Our target is a uracil-DNA glycosylase-like domain-containing protein from Bacteroidota: MRKIAFDPIVNKDCKVLILGTMPSEESLRKQERYGHKSNQFWRIIFTLFGEELPDSYKEKSDFLIKKNIAIWDVLESCEGKGSLDSSIKNEKPNNFKKFFKEYPQIEHIFFTSKKAEEFYKKYVGFDTKKKFITLPSPSSANARMTLDQKIEQWKILAEIVNSY

Our starting binder is a nanobody, numbered sequentially along its chain rather than by an antibody scheme: QVQLVESGGGLVQPGGSLRLSCAASGFPFGLFTMYWVRQPPGKGLEWVSGITSTGSYQIYADSVEGRFTIIRDNDKKMVYLQMTSLKTEDTAVYYCAKGRSGTDSGSYDYEGQGTQVTVSS

Here is the predicted structure of the unmutated complex.
Amino acid sequence: MRKIAFDPIVNKDCKVLILGTMPSEESLRKQERYGHKSNQFWRIIFTLFGEELPDSYKEKSDFLIKKNIAIWDVLESCEGKGSLDSSIKNEKPNNFKKFFKEYPQIEHIFFTSKKAEEFYKKYVGFDTKKKFITLPSPSSANARMTLDQKIEQWKILAEIVNSY
Amino acid sequence: QVQLVESGGGLVQPGGSLRLSCAASGFPFGLFTMYWVRQPPGKGLEWVSGITSTGSYQIYADSVEGRFTIIRDNDKKMVYLQMTSLKTEDTAVYYCAKGRSGTDSGSYDYEGQGTQVTVSS
Repeated sequence: MRKIAFDPIVNKDCKVLILGTMPSEESLRKQERYGHKSNQFWRIIFTLFGEELPDSYKEKSDFLIKKNIAIWDVLESCEGKGSLDSSIKNEKPNNFKKFFKEYPQIEHIFFTSKKAEEFYKKYVGFDTKKKFITLPSPSSANARMTLDQKIEQWKILAEIVNSY
Repeated sequence: QVQLVESGGGLVQPGGSLRLSCAASGFPFGLFTMYWVRQPPGKGLEWVSGITSTGSYQIYADSVEGRFTIIRDNDKKMVYLQMTSLKTEDTAVYYCAKGRSGTDSGSYDYEGQGTQVTVSS
């Protein structure tokens, strides 16, 4: 069955872009990015900026925009089972050429998985004028790292956001 | 500001055809999924069809699949709905819609003013 990723959350003030591969099936069902209760993305984000994690998805997504953080996914659509990146096939990337033409001020790109980085490299390629950083997956399936270890490696995101 | 302007509605007999148009402005049209939704008399909004930002993939409600075709032209910032084999239950105000916010179930970021389709003998 074909899955369709979310539209970007972005504006002209955004300085950085966070990219996943594709929303999970639970996130698509909820219509909320990183919507699986065991995914640690939102906990990590709010901890990085010293804020309490709200319950509302609208407050979570509004917080990213408040911090000038855009969010999207590398793939526009694909076929695959469940949330496993390894099951992805017949993938179609989003149009990043058009995206960066519209938002040229975005210079730092953060991948939330190695697979997101791999698909971006394959279909888009790395612009030498942009900075690309791959972060450890915020999924609880990444059992090789504790939450605190993930937060430590994600600190570079907050450092770059705050430097603006 | 986002503007979505629908046109092409009208009165048609069962079995007939119509082509709806939606002119979009005020946002980077080619980066967003576009939808057709409809509101039958005295009812809430009903999803009809969606098309991915590049136009590579289209999805349809079961009730219209095989009869309706969604098309987009990113250069002209247009979305179309080609309707064929129309039935009386297709009678509704049809809206072009931008994005699904994901914060309010069943909500869209923006909808146009709509165009009336009436299927009646």

The site is mostly loops. On the target, I4 through P8 lie in the middle, with Q31 nearby, R2 and E76 to one side, and a helix bearing K98, F99 and E102 to another. The binder's first recognition loop, CDR1, spans that helix and target D7 and P8. CDR2 covers target R2, I4 and E76, and CDR3 touches target Q31. Every structure and binding effect that follows is predicted by computer, not measured in a laboratory.

We begin in CDR3 with D104G, which outperforms the starting design in silico and becomes the current lead. The aspartate has no stable partner, whereas the glycine backbone hydrogen-bonds to target Q31. Binder G102 and T103 also gain backbone-to-backbone bonds with target D7. Glycine allows turns that other residues resist, so it may let the loop settle against the target.

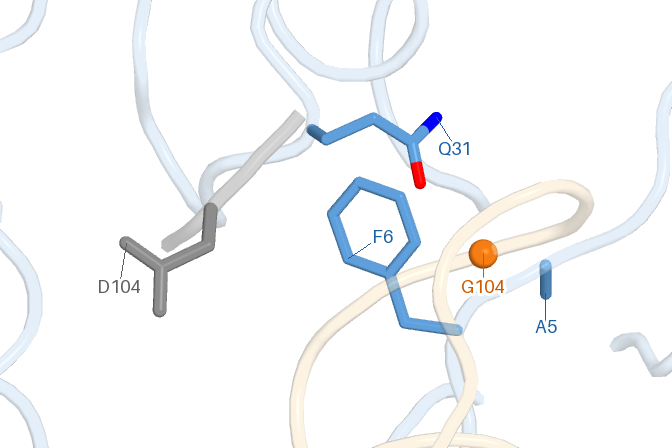
D104G near target A5, F6 and Q31, with the old binder laid onto the new pose (old side chain gray, new orange, target residues blue). Each close-up shows one of several predicted models, with close polar atoms joined by dashes; the text counts only contacts that most of the models share.

In round two we move to CDR2 for T54Y, and it underperforms the lead by a wide margin. Threonine rests against target E76 and hydrogen-bonds to it through both backbone and side chain. The tyrosine variant cannot be placed reliably, so we can only infer that its ring is too large for this arrangement.

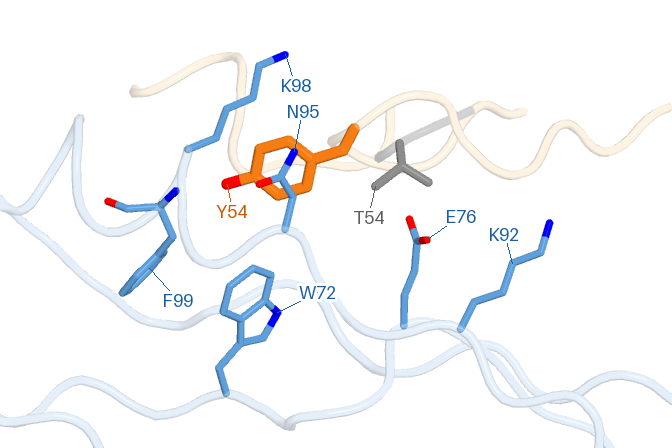
T54Y with target W72, E76, K92 and N95.

Round three combines S53G+Y57T, also in CDR2. The pair outperforms the current lead and is carried forward. Position 53 still bonds to target E76, now through its backbone. Like the tyrosine, T57 lies against target R2 and I4, but it adds hydrogen bonds to target R2 and S77. A short hydroxyl side chain may suit this polar edge, though we cannot credit either substitution alone.

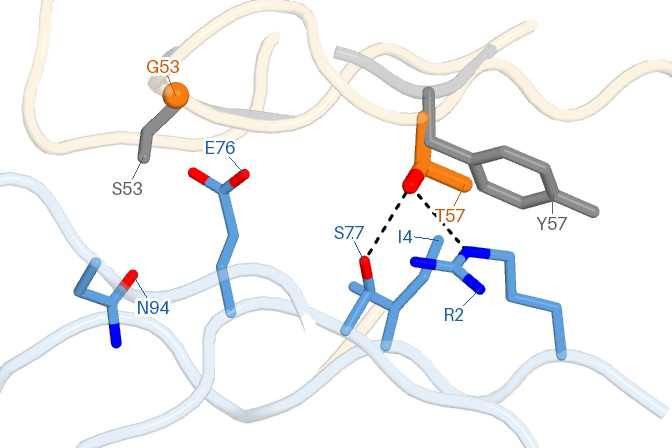
S53G+Y57T with target R2, I4, E76 and S77.

Back in CDR3, G102S performs about level with the lead, so we keep glycine. Its backbone bonds to target D7 and Y57, while serine only grazes target I9. Binder T103 and G104 lose their backbone bonds too, but T103 finds target S61 and D62. Perhaps the new contacts offset the old.

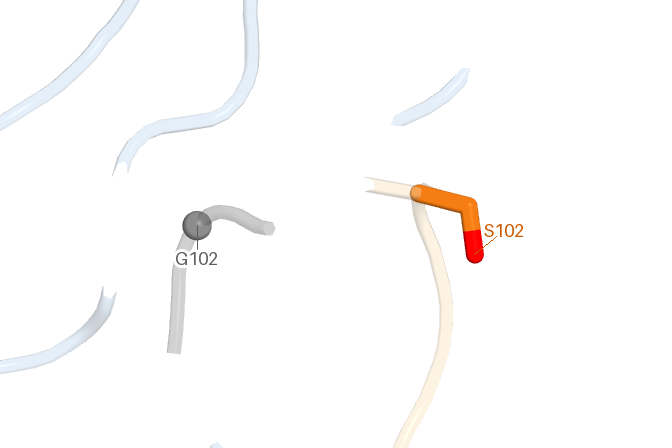
G102S, with the old binder laid onto the new pose and no target residue near enough to draw.

Next is I59W+G104N, which underperforms heavily in silico. In the lead, I59, just past CDR2, sits against target I4, and the G104 backbone bonds to target Q31. The variant has no dependable binding position. Both substitutions add bulk at a contact, and either could be responsible.

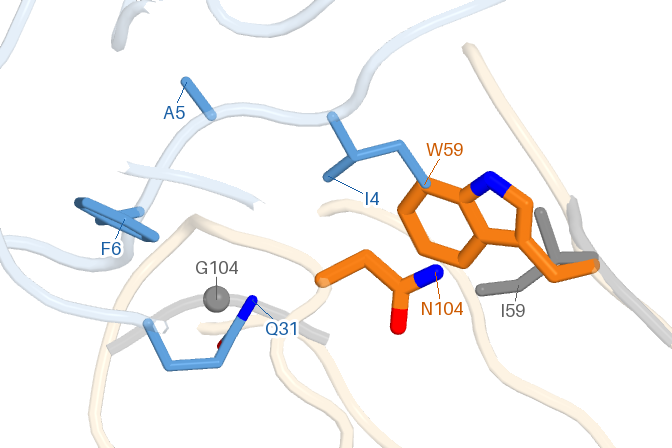
I59W+G104N laid onto the earlier pose, with target I4, A5, F6 and Q31.

With T52S+G53K, round six also falls far below the current lead. Binder T52 and G53 both hydrogen-bond to target E76, and T52 also presses against target I4. Lysine could in principle pair with the glutamate, but no credible complex emerges. Crowding at 53 or the missing methyl group at 52 might explain that.

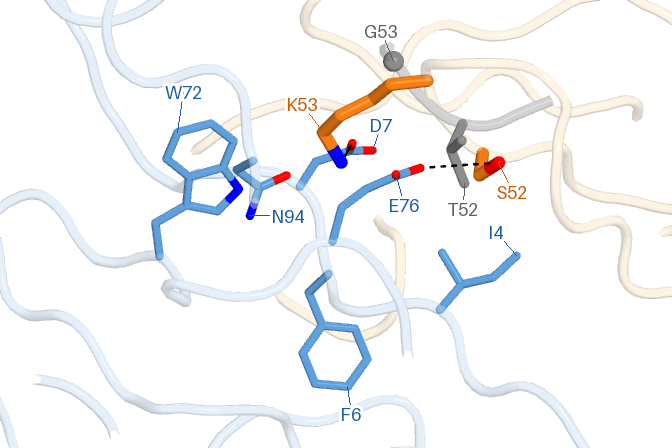
T52S+G53K with target I4, D7, W72 and E76.

Round seven tests I59W+G102E, and the variant greatly underperforms. At stake are I59's contact with target I4 and G102's backbone bonds to target D7 and Y57. We have no trustworthy structure to inspect. Glutamate might be repelled by target D7, but tryptophan, present in round five as well, is just as much a suspect.

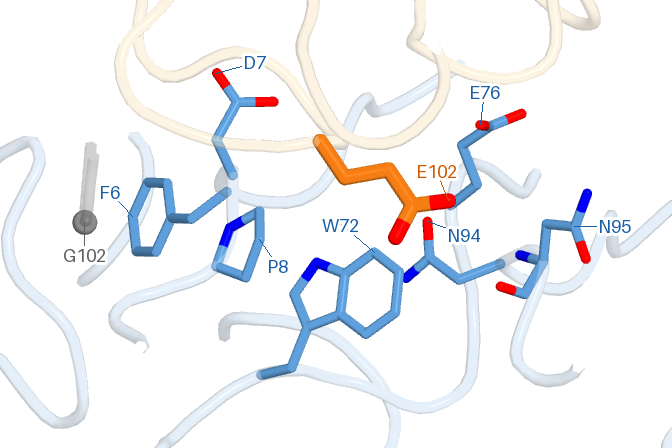
G102E laid onto the earlier pose, with target F6, D7, P8 and W72.

Now to CDR1, where F32K underperforms the lead in silico. Phenylalanine lies against target D7 and P8. Lysine merely brushes that aspartate, and neighbouring binder L31 loses contact with target K98. Aromatic rings stack well on proline, and that fit seems to matter more here than an opposite charge.

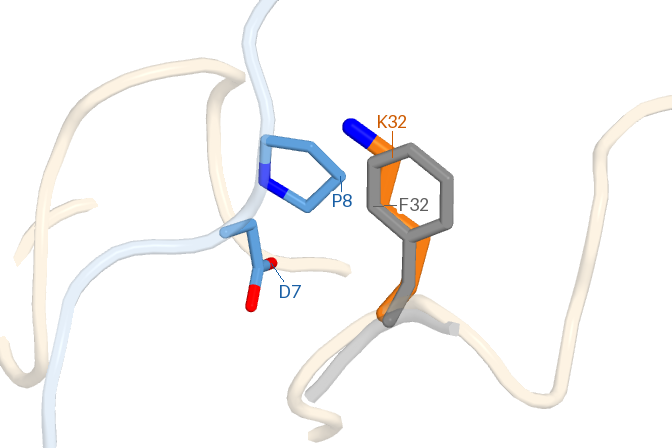
F32K with target D7 and P8.

Earlier in the same loop, P28R underperforms by a large margin. Proline leans on target E102 in the helix. Arginine could offer that glutamate a salt bridge, yet the variant finds no well-defined place on the target. Proline's rigid backbone may be shaping CDR1.

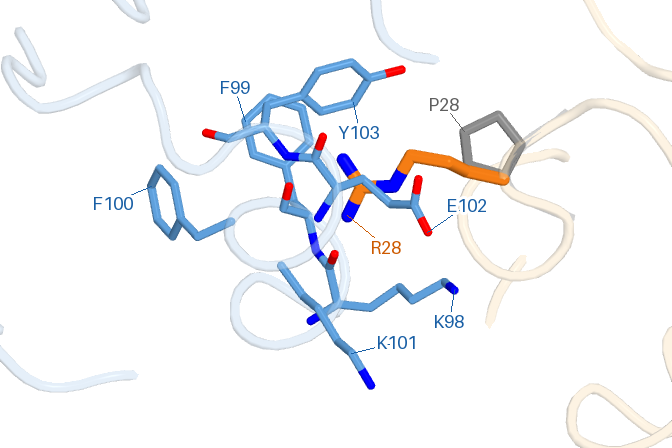
P28R laid onto the earlier pose, with target K98, F99, E102 and Y103.

Round ten tries P28K, which likewise lands far behind the current lead. Again the complex is too uncertain to show what replaces proline's contact with target E102. Both long, positive side chains fare poorly, suggesting that a compact ring serves better than charge pairing beside a helix that has lysines of its own.

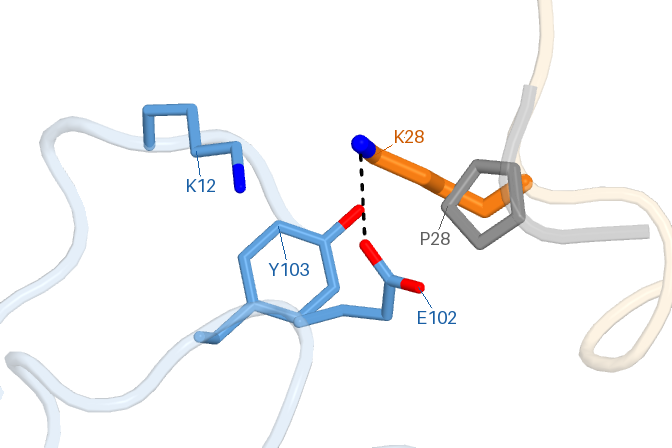
P28K with target K12, E102 and Y103.

We return to CDR3 for G99D+G104L, and it underperforms severely. In the lead, G99 skims target D7 and G104 bonds to target Q31. The variant's placement is unresolved. Aspartate may bring like charges together, or leucine may block a turn that glycine permits, and this round cannot separate the two.

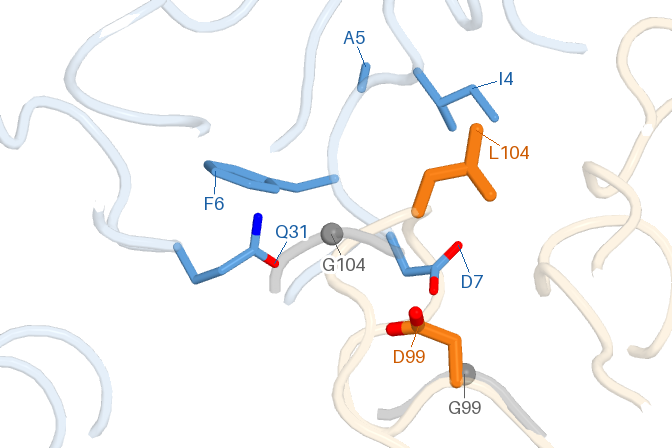
G99D+G104L laid onto the earlier pose, with target I4, D7 and Q31.

One residue further along, S105V outperforms the current lead in silico and takes its place. Serine only just reaches target Q31. Valine bonds to it through the backbone and nestles against target I4, while binder L31 gains contact with target W72. A small, branched hydrophobic group is a natural partner for isoleucine, which plausibly explains the gain.

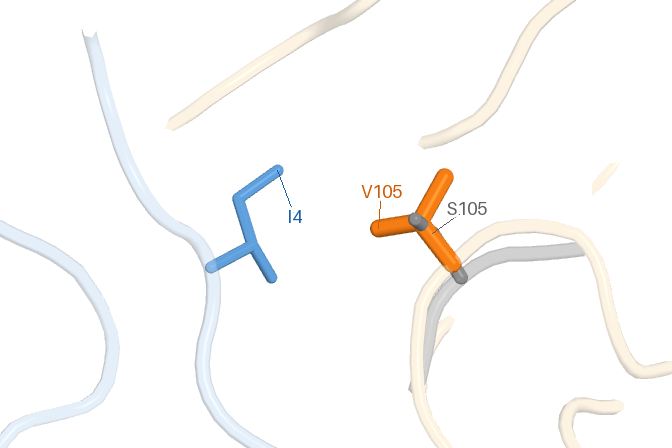
S105V with target I4.

Round thirteen joins CDR1 and CDR3 in T33H+T103G. This pair outperforms the lead, and we carry both forward. Threonine 33 bonds to target D7 through side chain and backbone. Histidine keeps the backbone bond, fits against target I4 and D7, and hydrogen-bonds to the backbone of target A5. Position 103 retains its backbone bond with target D7, although binder L31 releases target W72 and G102 releases target Y57. The histidine's broader reach is a tempting explanation, but added flexibility at 103 could contribute too.

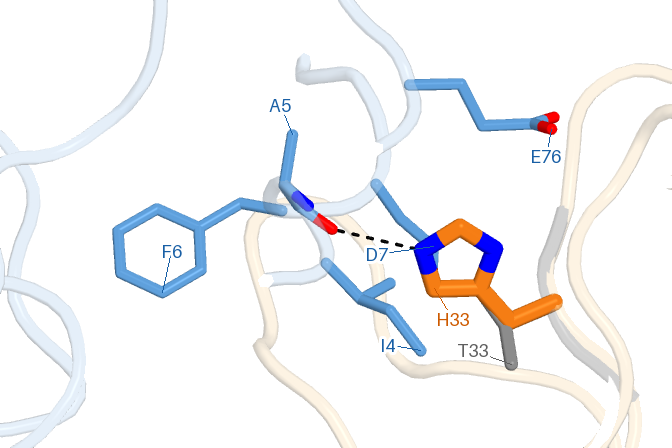
T33H with target I4, A5, F6, D7 and E76.

At the base of CDR3, G99N underperforms this new lead. Glycine and asparagine both make only glancing contact with target D7, so we look elsewhere. Binder T57 gains packing against target R2, but G102 loses its backbone bond to target D7 and V105 leaves target I4. A side chain at 99 seems to nudge the loop out of position.

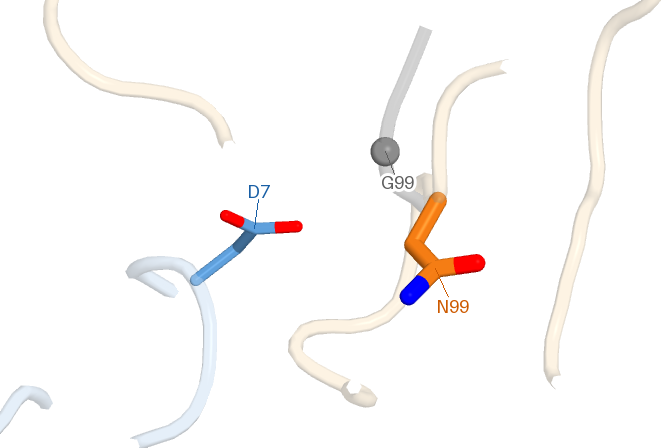
G99N with target D7.

Then comes H33R+G99R, which underperforms sharply in silico. R33 keeps histidine's hydrogen bonds, trades target I4 for F6, and adds a salt bridge to target D7, while R99 hardly engages target D7 or Q31. Despite extra packing from binder T57 and V105, the backbone bonds linking G102 and G103 to the target's D7–P8 stretch disappear. The salt bridge apparently cannot repay that loss, whichever arginine causes it.

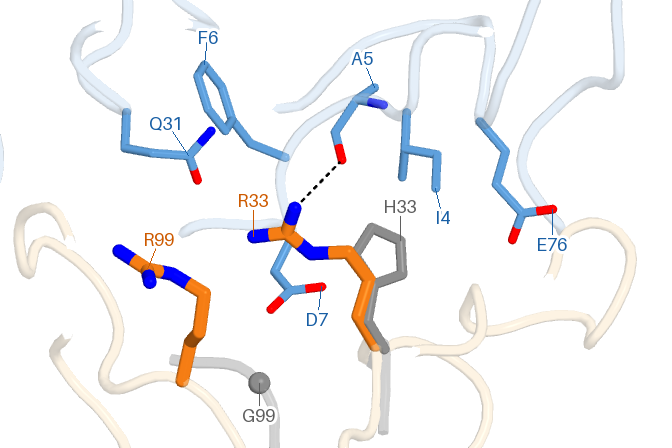
H33R+G99R with target I4, A5, F6, D7 and Q31.

In round sixteen, L31W+G99N trails the current lead by a long way. Leucine, in CDR1, rests on target K98 and F99, and G99 lightly touches target D7. The variant yields no reliable complex. Since G99N alone costs less, tryptophan probably adds harm, perhaps by crowding the helix.

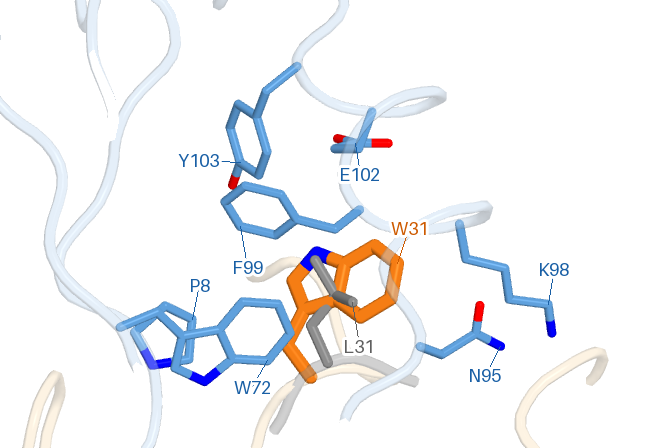
L31W with target P8, W72, K98 and F99.

With L31G, the design strongly underperforms in silico. Glycine gives up leucine's hold on target K98 and F99 for faint contacts with target D7, P8 and W72. Binder T54 picks up target K92 and binder D75 forms a salt bridge with target K98, while T57 loses its bond to target S77. Together with the tryptophan result, this suggests that the helix suits a medium-sized hydrophobic side chain.

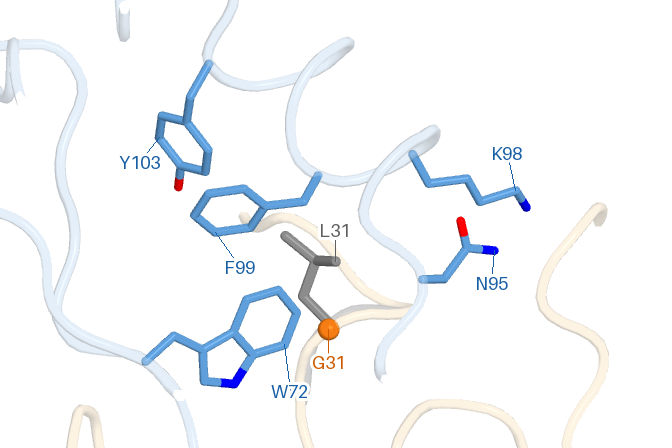
L31G with target W72, N95, K98 and F99.

Our best design is therefore the lead from round thirteen, T33H+S53G+Y57T+T103G+D104G+S105V, which far outperforms the start in silico and has a confidently predicted interface: QVQLVESGGGLVQPGGSLRLSCAASGFPFGLFHMYWVRQPPGKGLEWVSGITGTGSTQIYADSVEGRFTIIRDNDKKMVYLQMTSLKTEDTAVYYCAKGRSGGGVGSYDYEGQGTQVTVSS

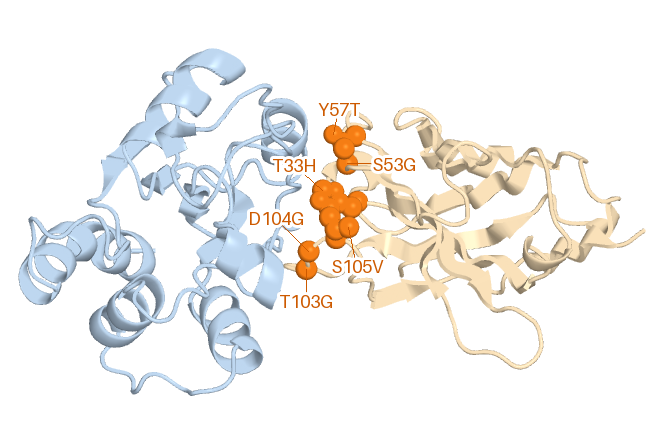
The whole final complex, with the target pale blue, the binder pale orange and side chains that differ from the start as orange spheres.

So what does this target want from a binder? In CDR1, the predictions favor a fitted nonpolar surface: proline at 28 against target E102, leucine at 31 against target K98 and F99, and phenylalanine at 32 over target D7 and P8. Histidine at 33, introduced together with G103, reaches target I4, A5 and D7.

In CDR2, they favor small residues. T52, G53, T54 and S56 surround target E76 with hydroxyl and backbone hydrogen bonds, T57 bonds to target R2 and S77, and nearby I59 covers target I4. In CDR3, they favor glycine at 99, a glycine run at 102 to 104 whose backbone meets target D7, P8 and Q31, and valine at 105 against target I4.

The predictions argue against bulk at 54, stripping the side chain from 31, and, less certainly because they come in pairs, large residues at 31, 53, 59 and 104. They also argue against adding lysine or arginine simply because an acidic target residue is near. On this surface, predicted binding is best served by close fit and neutral hydrogen bond partners.